A leucine flanked by charged and polar side chains sits in the middle of the helix that forms most of this binding site. The target is a two-component system response regulator from Desulfovibrio, possibly just one domain of it, and the binder is a 74-residue minibinder that meets it with two helices.

Target sequence: MNHVASILLVEDERIIALEMKLHLQRLGYRVAASLSAGEQVLEQAAVLCPDLVLMDIMLAGSLDGIETVRRLRPACTAPVIFCTAYTDSETMLRARDVLPVAILTKPVDMEALRRAIREGLDPGAARP

Starting binder sequence: MTAEERFLERLRRLLGNILFFMEFIREFEERYDEYSEEEKREMERRKEEFLRDVPEVFADLVRTYRREARRERQ

Predicted starting complex, target first:
Amino acid sequence: MNHVASILLVEDERIIALEMKLHLQRLGYRVAASLSAGEQVLEQAAVLCPDLVLMDIMLAGSLDGIETVRRLRPACTAPVIFCTAYTDSETMLRARDVLPVAILTKPVDMEALRRAIREGLDPGAARP
Amino acid sequence: MTAEERFLERLRRLLGNILFFMEFIREFEERYDEYSEEEKREMERRKEEFLRDVPEVFADLVRTYRREARRERQ
């Protein structure tokens, strides 16, 4: 019986969350949940046990995605991929400090997303 | 951009999502007999979820439009 990798999607804009969910499903993944705030992630991620987290850096509420990941790491070791509309150097440095698998810019290129997810789920398998 | 123009852009994006899902369904149905019963049940769950999701997204688009249009009319 094949294991279907589960992805936790964190995005506060409903149209973007729907779009991302459909693409992940088309790629063969299960979307364990679609959450809109960092506080929800901290409450639910360990119970959901996702294989990977796809995280928007800018979220509603008091926590951005980077701080959410920083607080999540003691409880959940799932690899993280960030998505962002912002590419300023300060945000990029903050994001890289929490060691994500990748940082993708919006609008997200679906081939780049596919590759990042594969790398996150099977690190070191990618060979030329 | 005006509130109306942003609403129409978001609506076009939602239509694209609907067409994307319909193409996925069509591809699944063309090979229906090749799938396991578990895979068929999963596709049915995805269809039901999608039918719930689209009206919720549309409602959110309308609420966003109303909020933005009110601000423009100050």
């Amino acid at each position: 019986m094949n294991h279907v990798a589960s992805i936790l999607l964190v995005e506060d804009e409903r149209i973007i969350a729907l779009e991302m969910k459909l693409h992940l499903q088309r790629l063969g993944y299960r979307v364990a949940a679609s959450l809109s705030a960092g506080e929800q992630v901290l409450e639910q991620a360990a119970v959901l046990c996702p294989d990977l987290v796809l995280m928007d850096i800018m979220l509603a509420g008091s926590l951005d995605g980077i701080e959410t990941v920083r607080r999540l790491r003691p409880a959940c070791t799932a690899p993280v991929i960030f998505c962002t509309a912002y590419t300023d150097s300060e945000t990029m440095l903050r994001a890289r400090d929490v060691l994500p698998v990748a940082i993708l810019t919006k609008p997200v290129d679906m081939e780049a997303l596919r590759r990042a997810i594969r790398e996150g789920l099977d690190p070191g398998a990618a060979r030329p | 951009m005006t509130a109306e123009e942003r609403f129409l852009e978001r609506l076009r994006r939602l239509l694209g999502n609907i067409l994307f899902f319909m193409e996925f369904i069509r591809e699944f149905e063309e090979r229906y007999d090749e799938y396991s019963e578990e895979e068929k049940r999963e596709m049915e769950r995805r269809k039901e979820e999608f039918l719930r999701d689209v009206p919720e997204v549309f409602a959110d688009l309308v609420r966003t439009y109303r909020r933005e249009a009110r601000r423009e009319r100050q």

All structures and changes in binding described here come from computation, not from experiment. Each candidate carries substitutions in the binder and is compared with the working design, the best one up to that point.

The binder's Glu27, on the first helix, forms a salt bridge with the target's Arg26. On the second, Asp53 lies against Leu18 and pairs with Lys21, while Glu56 pairs with Arg14. What happens when E27F/D53W/E56Y makes all three aromatic?

Prediction: Affinity decreases, and the binder adopts a different pose. Phe27 now meets the target's Leu18 and Leu22, Trp53 reaches Pro107, and Tyr56 finds no steady partner. The acids probably help position the binder against the site's positive charges.

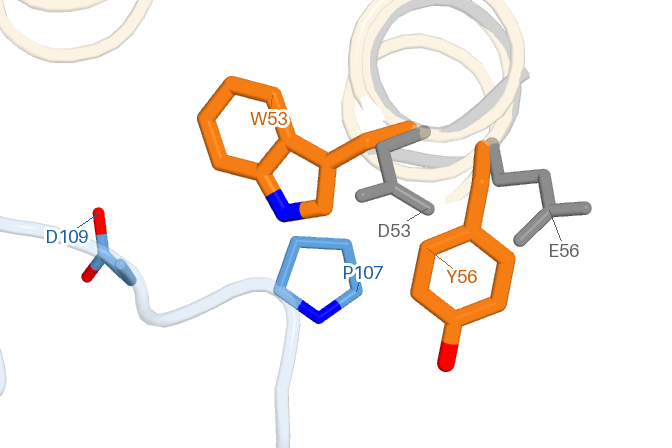
D53W and E56Y near the target's Pro107 and Asp109, with the old binder laid onto the new pose, old side chains in gray, new ones in orange and target residues in blue. Dashes in these pictures mark polar contacts in a single prediction; only those that persist from model to model count as bonds in the text.

Val57, on the binder's second helix, nestles against the target's Arg14, Ile15 and Leu18. What does shortening it with V57A do?

Prediction: The candidate is predicted to bind far more weakly. Ala57 only grazes Arg14 and Ile15, and the binder's Leu14 also loses contact with Ile15. A lone methyl group seems too small to fill this largely nonpolar spot.

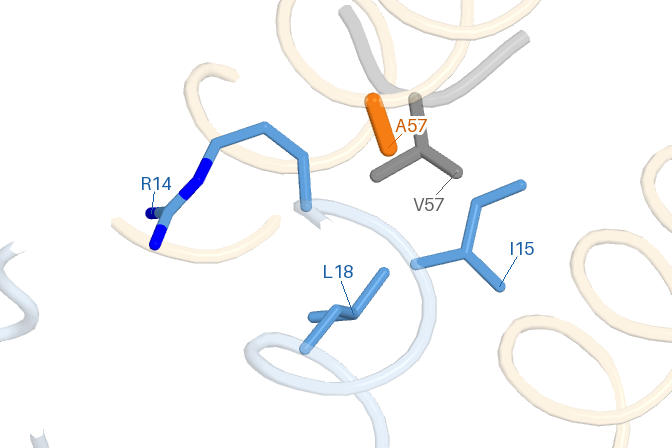
V57A beside the target's Arg14, Ile15 and Leu18.

The binder's Arg10 brushes the target's Glu13 and Ile15, Glu38 has no steady contact, and Asp60 rests on Arg14. How does R10H/E38L/D60S fare?

Prediction: Affinity is about the same. His10 skims Ile15, Leu38 stays clear of the target, and Ser60 still touches Arg14. The salt bridge from the binder's Glu56 disappears, apparently at little net cost.

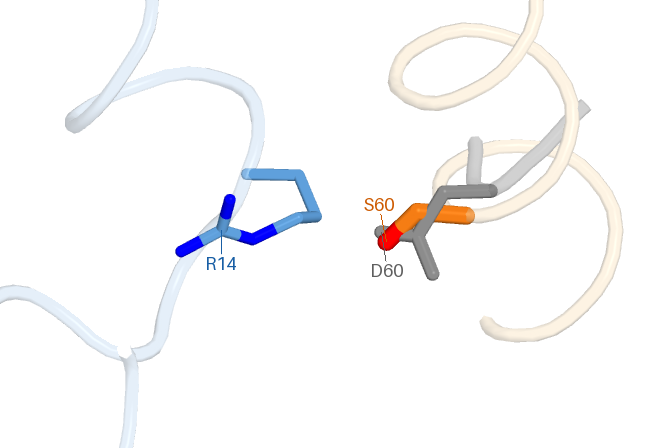
D60S beside the target's Arg14.

On the binder's first helix, Arg13 lies against the target's Ile15 and pairs with Glu19. What follows from R13K, which keeps the charge?

Prediction: Affinity barely moves. Lys13 preserves both interactions, and the binder's Leu61 also reaches Ile15. Either residue offers a hydrocarbon stem and a positive tip, which likely makes them interchangeable here.

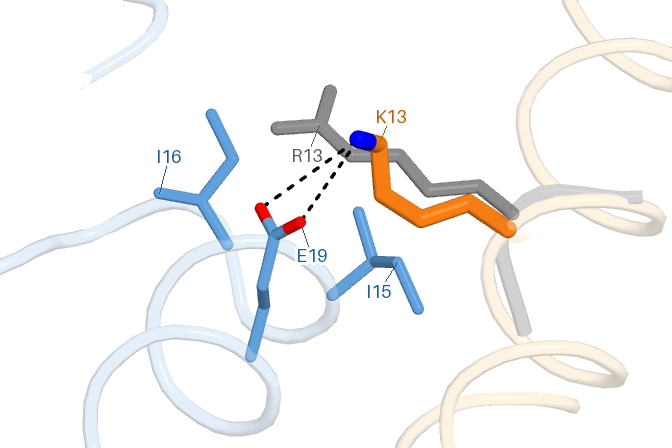
R13K with the target's Ile15, Ile16 and Glu19.

R13M/R46Y/D60N alters that same arginine, along with the binder's Arg46, which rests on the target's Gln25 and hydrogen-bonds to its backbone, and Asp60, which touches Arg14. What is the effect?

Prediction: Affinity decreases sharply, and no reliable pose emerges. Losing the charge opposite Glu19 or the arginine at Gln25 could contribute, but the substitutions cannot be separated.

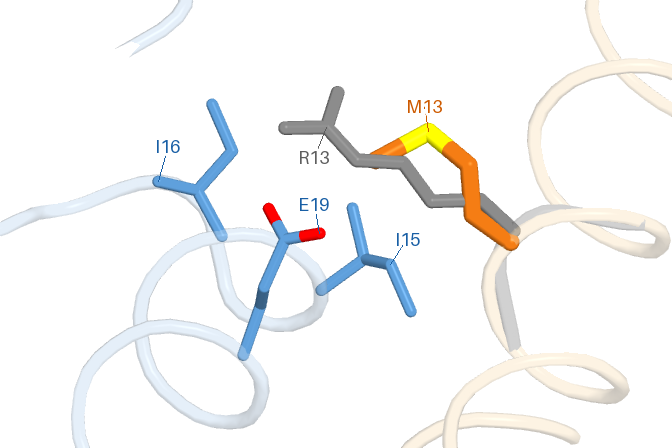
R13M near the target's Ile15, Ile16 and Glu19, with the variant laid onto the earlier design's pose.

What if the binder's Arg10, in light contact with the target's Glu13 and Ile15, becomes nonpolar through R10L?

Prediction: There is no appreciable change. Leu10 only grazes Ile15, and the binder's Glu56 again loses its bridge to Arg14. Position 10 seems too peripheral for added hydrophobicity to help.

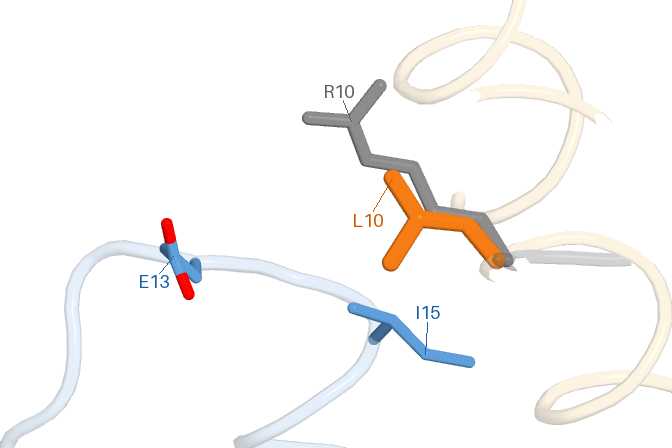
R10L near the target's Glu13 and Ile15.

The binder's Phe24 leans on the target's Arg26, while its Leu19 and Lys47 have no steady target contact. Where does L19E/F24R/K47I lead?

Prediction: This candidate is expected to bind much more weakly, and it has no dependable pose. Arg24 may repel Arg26, and a charge replacing Leu19 may disturb the binder's own core, though neither effect is isolated.

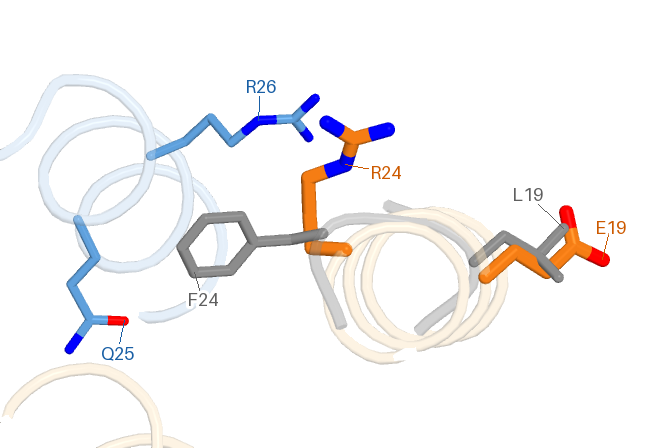
F24R and L19E with the target's Gln25 and Arg26, the variant laid onto the earlier design's pose.

F24E puts an acid in place of the binder's ring against the target's Arg26. How does binding respond?

Prediction: Affinity increases, and F24E enters the working design. Glu24 still lies against Arg26, while the binder's Arg46 loses its bond to the backbone of Gln25. No steady new salt bridge appears, so the gain may reflect a broader attraction between opposite charges.

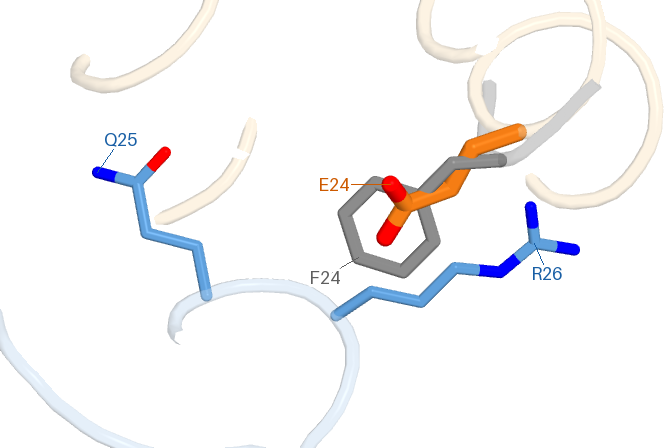
F24E beside the target's Gln25 and Arg26.

The binder's Arg10 still makes only glancing contact with the target's Glu13 and Ile15. What difference does R10K make?

Prediction: Affinity stays essentially level. Lys10 forms a salt bridge with Glu13, while the binder's Glu49 stops packing against Lys21. An ion pair at the rim competes with water and is probably worth little.

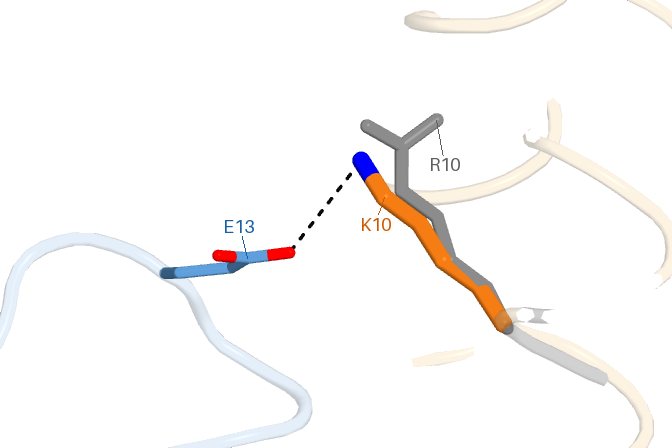
R10K near the target's Glu13.

What comes of E24R, which reverses the charge of the binder residue lying against the target's Arg26?

Prediction: The candidate is predicted to bind more weakly. Arg24 still touches Arg26, bringing like charges together. The binder's Glu27 loses its bridge to Arg26, and Glu49 its hydrogen bond to Gln25. Repulsion is the likely cause, consistent with the preference for glutamate here.

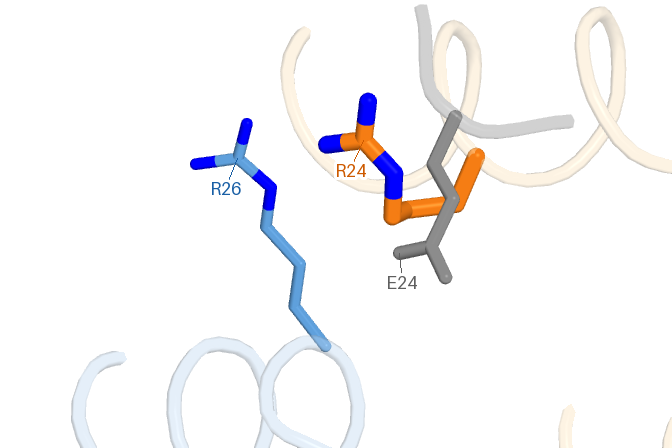
E24R beside the target's Arg26.

On the binder's second helix, Arg46 and Glu49 hydrogen-bond to the target's Gln25, Glu49 also pairs with Lys21, and Val57 touches Arg14, Ile15 and Leu18. What does R46Y/E49D/V57A bring?

Prediction: A large decrease in affinity follows. Tyr46 shifts to Leu22, the shorter Asp49 hardly reaches Lys21, and Ala57 misses Leu18. The binder's Phe20 and Phe21 also lose contacts, although Glu24 gains a bridge to Arg26. V57A is costly by itself in the starting design, so the share of the other two is unclear.

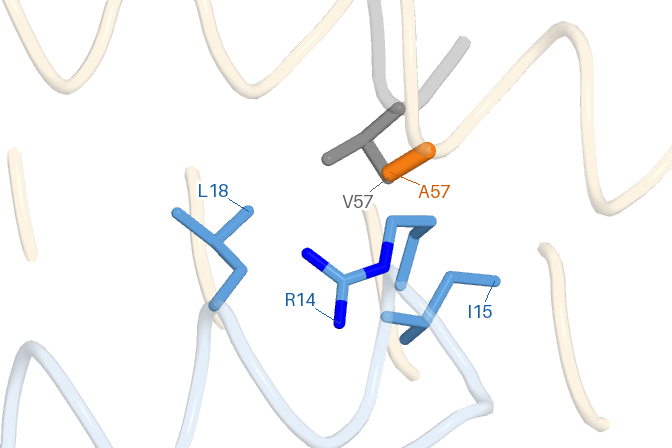
V57A with the target's Arg14, Ile15 and Leu18.

At the edge of the interface, the binder's Glu42 pairs with the target's Arg30. How does a large ring, E42W, compare?

Prediction: The two are about even. Trp42 spreads over the target's Gln25, Tyr29 and Arg30, and the binder's Glu24 bridges to Arg26. The new contacts may simply offset the lost ion pair.

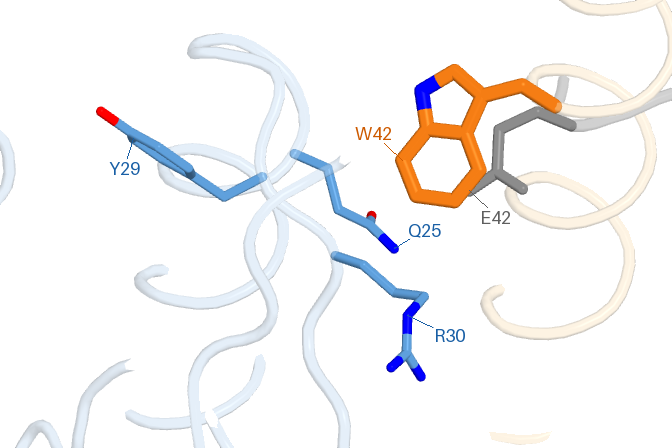
E42W against the target's Gln25, Tyr29 and Arg30.

The binder's Phe21 touches the target's Leu22, the leucine at the center of the site. What happens with F21M?

Prediction: Affinity is nearly unchanged. Met21 keeps the contact, and the binder's Glu24 again pairs with Arg26. A flexible nonpolar chain appears to serve as well as a ring.

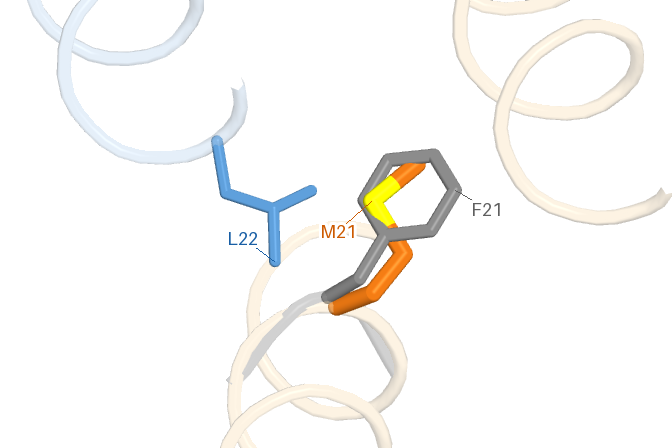
F21M beside the target's Leu22.

The binder's Arg13 meets the target's Ile15 and Glu19, Asn17 lies on Glu19 and Leu22, and Asp60 touches Arg14. What results from R13K/N17L/D60Q?

Prediction: The candidate is predicted to bind more tightly and becomes the working design. Lys13 keeps the old contacts, and Leu17 adds the target's Leu18 to those of asparagine. Gln60 lies along Glu13 and Arg14 and hydrogen-bonds to the backbone of Asp12 and Arg14. The binder's Leu14 lets go of Ile15. Since R13K alone was neutral, the gain plausibly comes from better nonpolar packing at 17, the longer reach at 60, or both.

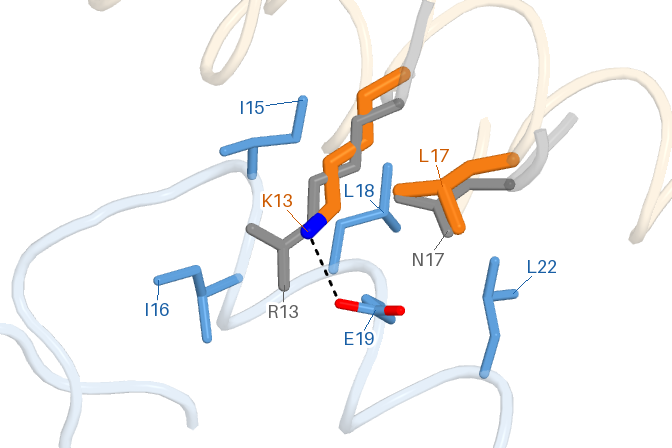
N17L and R13K with the target's Ile15, Ile16, Leu18, Glu19 and Leu22.

Now the binder's Leu17 covers the target's Leu18, Glu19 and Leu22, Glu24 touches Arg26, and Gln60 bonds to the backbone at Asp12 and Arg14. What does L17F/E24Q/Q60R do?

Prediction: Affinity decreases steeply, with no trustworthy pose. Phe17 might crowd the center, Gln24 lacks the negative charge, and Arg60 could repel the target's Arg14. Any of these may be responsible.

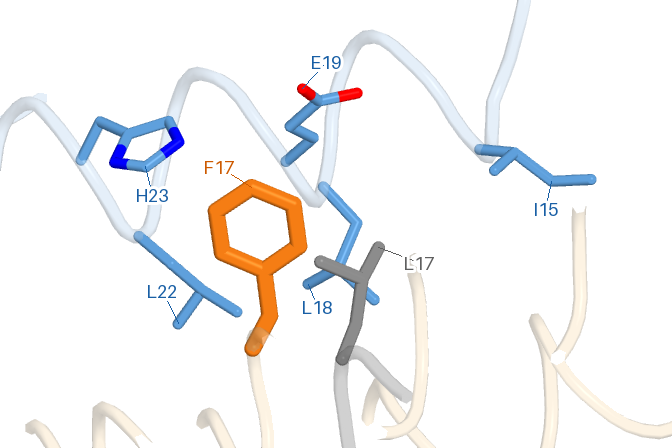
L17F among the target's Ile15, Leu18, Glu19, Leu22 and His23.

The binder's Phe21 rests on the target's Leu22, Glu24 on Arg26, and Glu56 both touches and pairs with Arg14. How does F21L/E24K/E56N turn out?

Prediction: Much weaker binding is expected. Leu21 still meets Leu22, but Lys24 and Asn56 have no steady partners. Contacts shift elsewhere too, with the binder's Arg46 losing its bond to Gln25 and Arg10 gaining a bridge to Glu13. A positive charge at 24 is a reasonable suspect given E24R, though it is not isolated here.

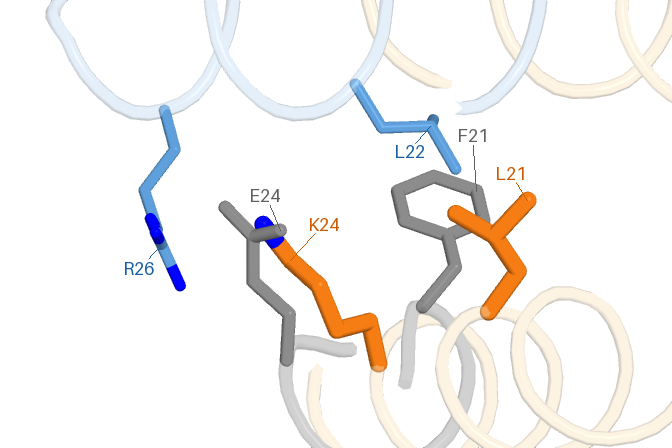
F21L and E24K near the target's Leu22 and Arg26.

The binder's Lys13 touches the target's Ile15 and pairs with Glu19, whereas its Glu38 and Phe58 make no steady contact. What is the effect of K13F/E38A/F58Y?

Prediction: Affinity holds roughly steady. Phe13 lies over Ile15 and Glu19, while Ala38 and Tyr58 stay off the target. The bridge from the binder's Glu56 is lost, and its Arg45 comes near the like-charged Arg30. Packing at 13 may be able to stand in for the salt bridge.

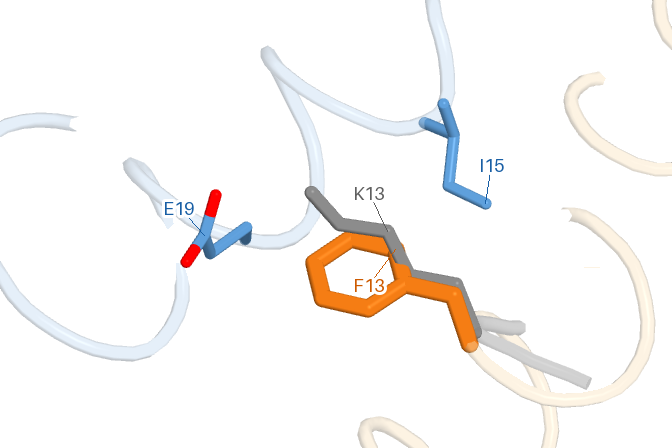
K13F against the target's Ile15 and Glu19.

On the binder's first helix, Phe20 covers the target's Leu22 and His23. What follows from the smaller side chain of F20L?

Prediction: Little changes in affinity. Leu20 gives up those contacts and only brushes Arg26, and the binder's Glu56 loses its bridge to Arg14. The contacts do not explain why this costs so little.

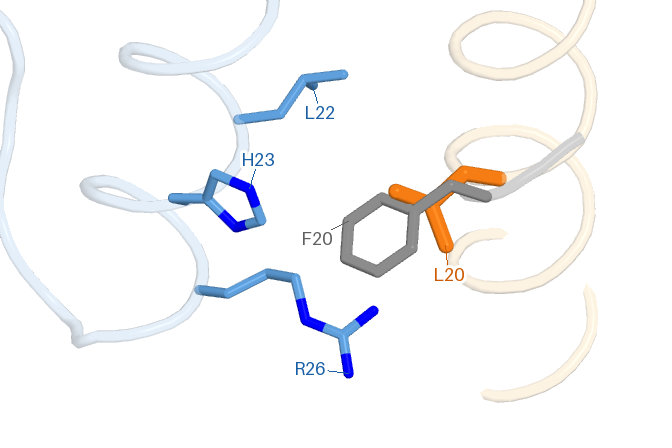
F20L near the target's Leu22, His23 and Arg26.

The binder's Glu24 lies on the target's Arg26, Arg46 hydrogen-bonds to Gln25, and Val57 sits against Arg14, Ile15 and Leu18. Where does E24D/R46Y/V57I leave the design?

Prediction: Affinity decreases greatly. Asp24 forms a salt bridge with Arg26 and Ile57 keeps the valine's partners, but Tyr46 touches Leu22 and Gln25 without a hydrogen bond. The binder's Glu49 loses its own bond to Gln25 and its packing on Lys21, and Asp53 leaves Leu18. Extra bulk at 46 or 57 may displace the second helix.

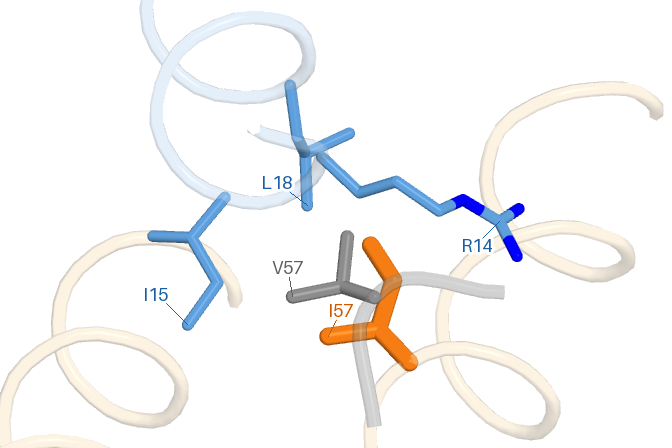
V57I beside the target's Arg14, Ile15 and Leu18.

The best design overall carries R13K/N17L/F24E/D60Q. It is predicted to bind far more tightly than the starting design, and its interface is modelled with confidence.

Final binder sequence: MTAEERFLERLRKLLGLILFFMEEIREFEERYDEYSEEEKREMERRKEEFLRDVPEVFAQLVRTYRREARRERQ

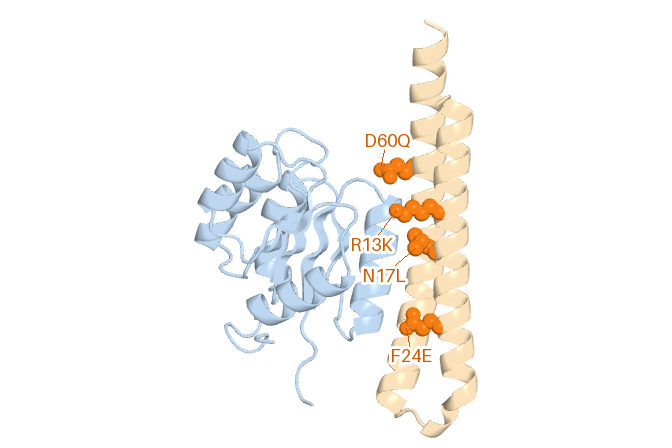
The whole final complex, with the target in pale blue, the binder in pale orange and the side chains that differ from the start as orange spheres.

The predictions favor a binder that covers the target's Ile15, Leu18 and Leu22 with well-fitted nonpolar side chains. Val57 has the clearest support, since alanine there is very costly. Leu17, Phe50 and a phenylalanine or methionine at 21 complete this center, although Leu17 is never introduced alone and Phe50 is never varied.

Around that center, the predictions favor acids facing the target's positive charges: Glu24 at Arg26, and Glu49 and Asp53 at Lys21, the latter pair changed only in combinations. The best design also has Arg46 bonding to the target's Gln25 and Gln60 reaching the backbone around Asp12. Position 13 accepts arginine, lysine or, in one combination, phenylalanine over the target's Ile15 and Glu19. Binder positions 10, 20, 38 and 42 tolerate the substitutions tried, and the salt bridge from Glu56 appears dispensable.

The predictions argue against shrinking Val57, placing a positive charge at 24, and replacing the acids at 27, 53 and 56 with aromatic rings all at once. Tyrosine at 46 also calls for caution: every candidate carrying it is predicted to bind far more weakly, though it never appears on its own.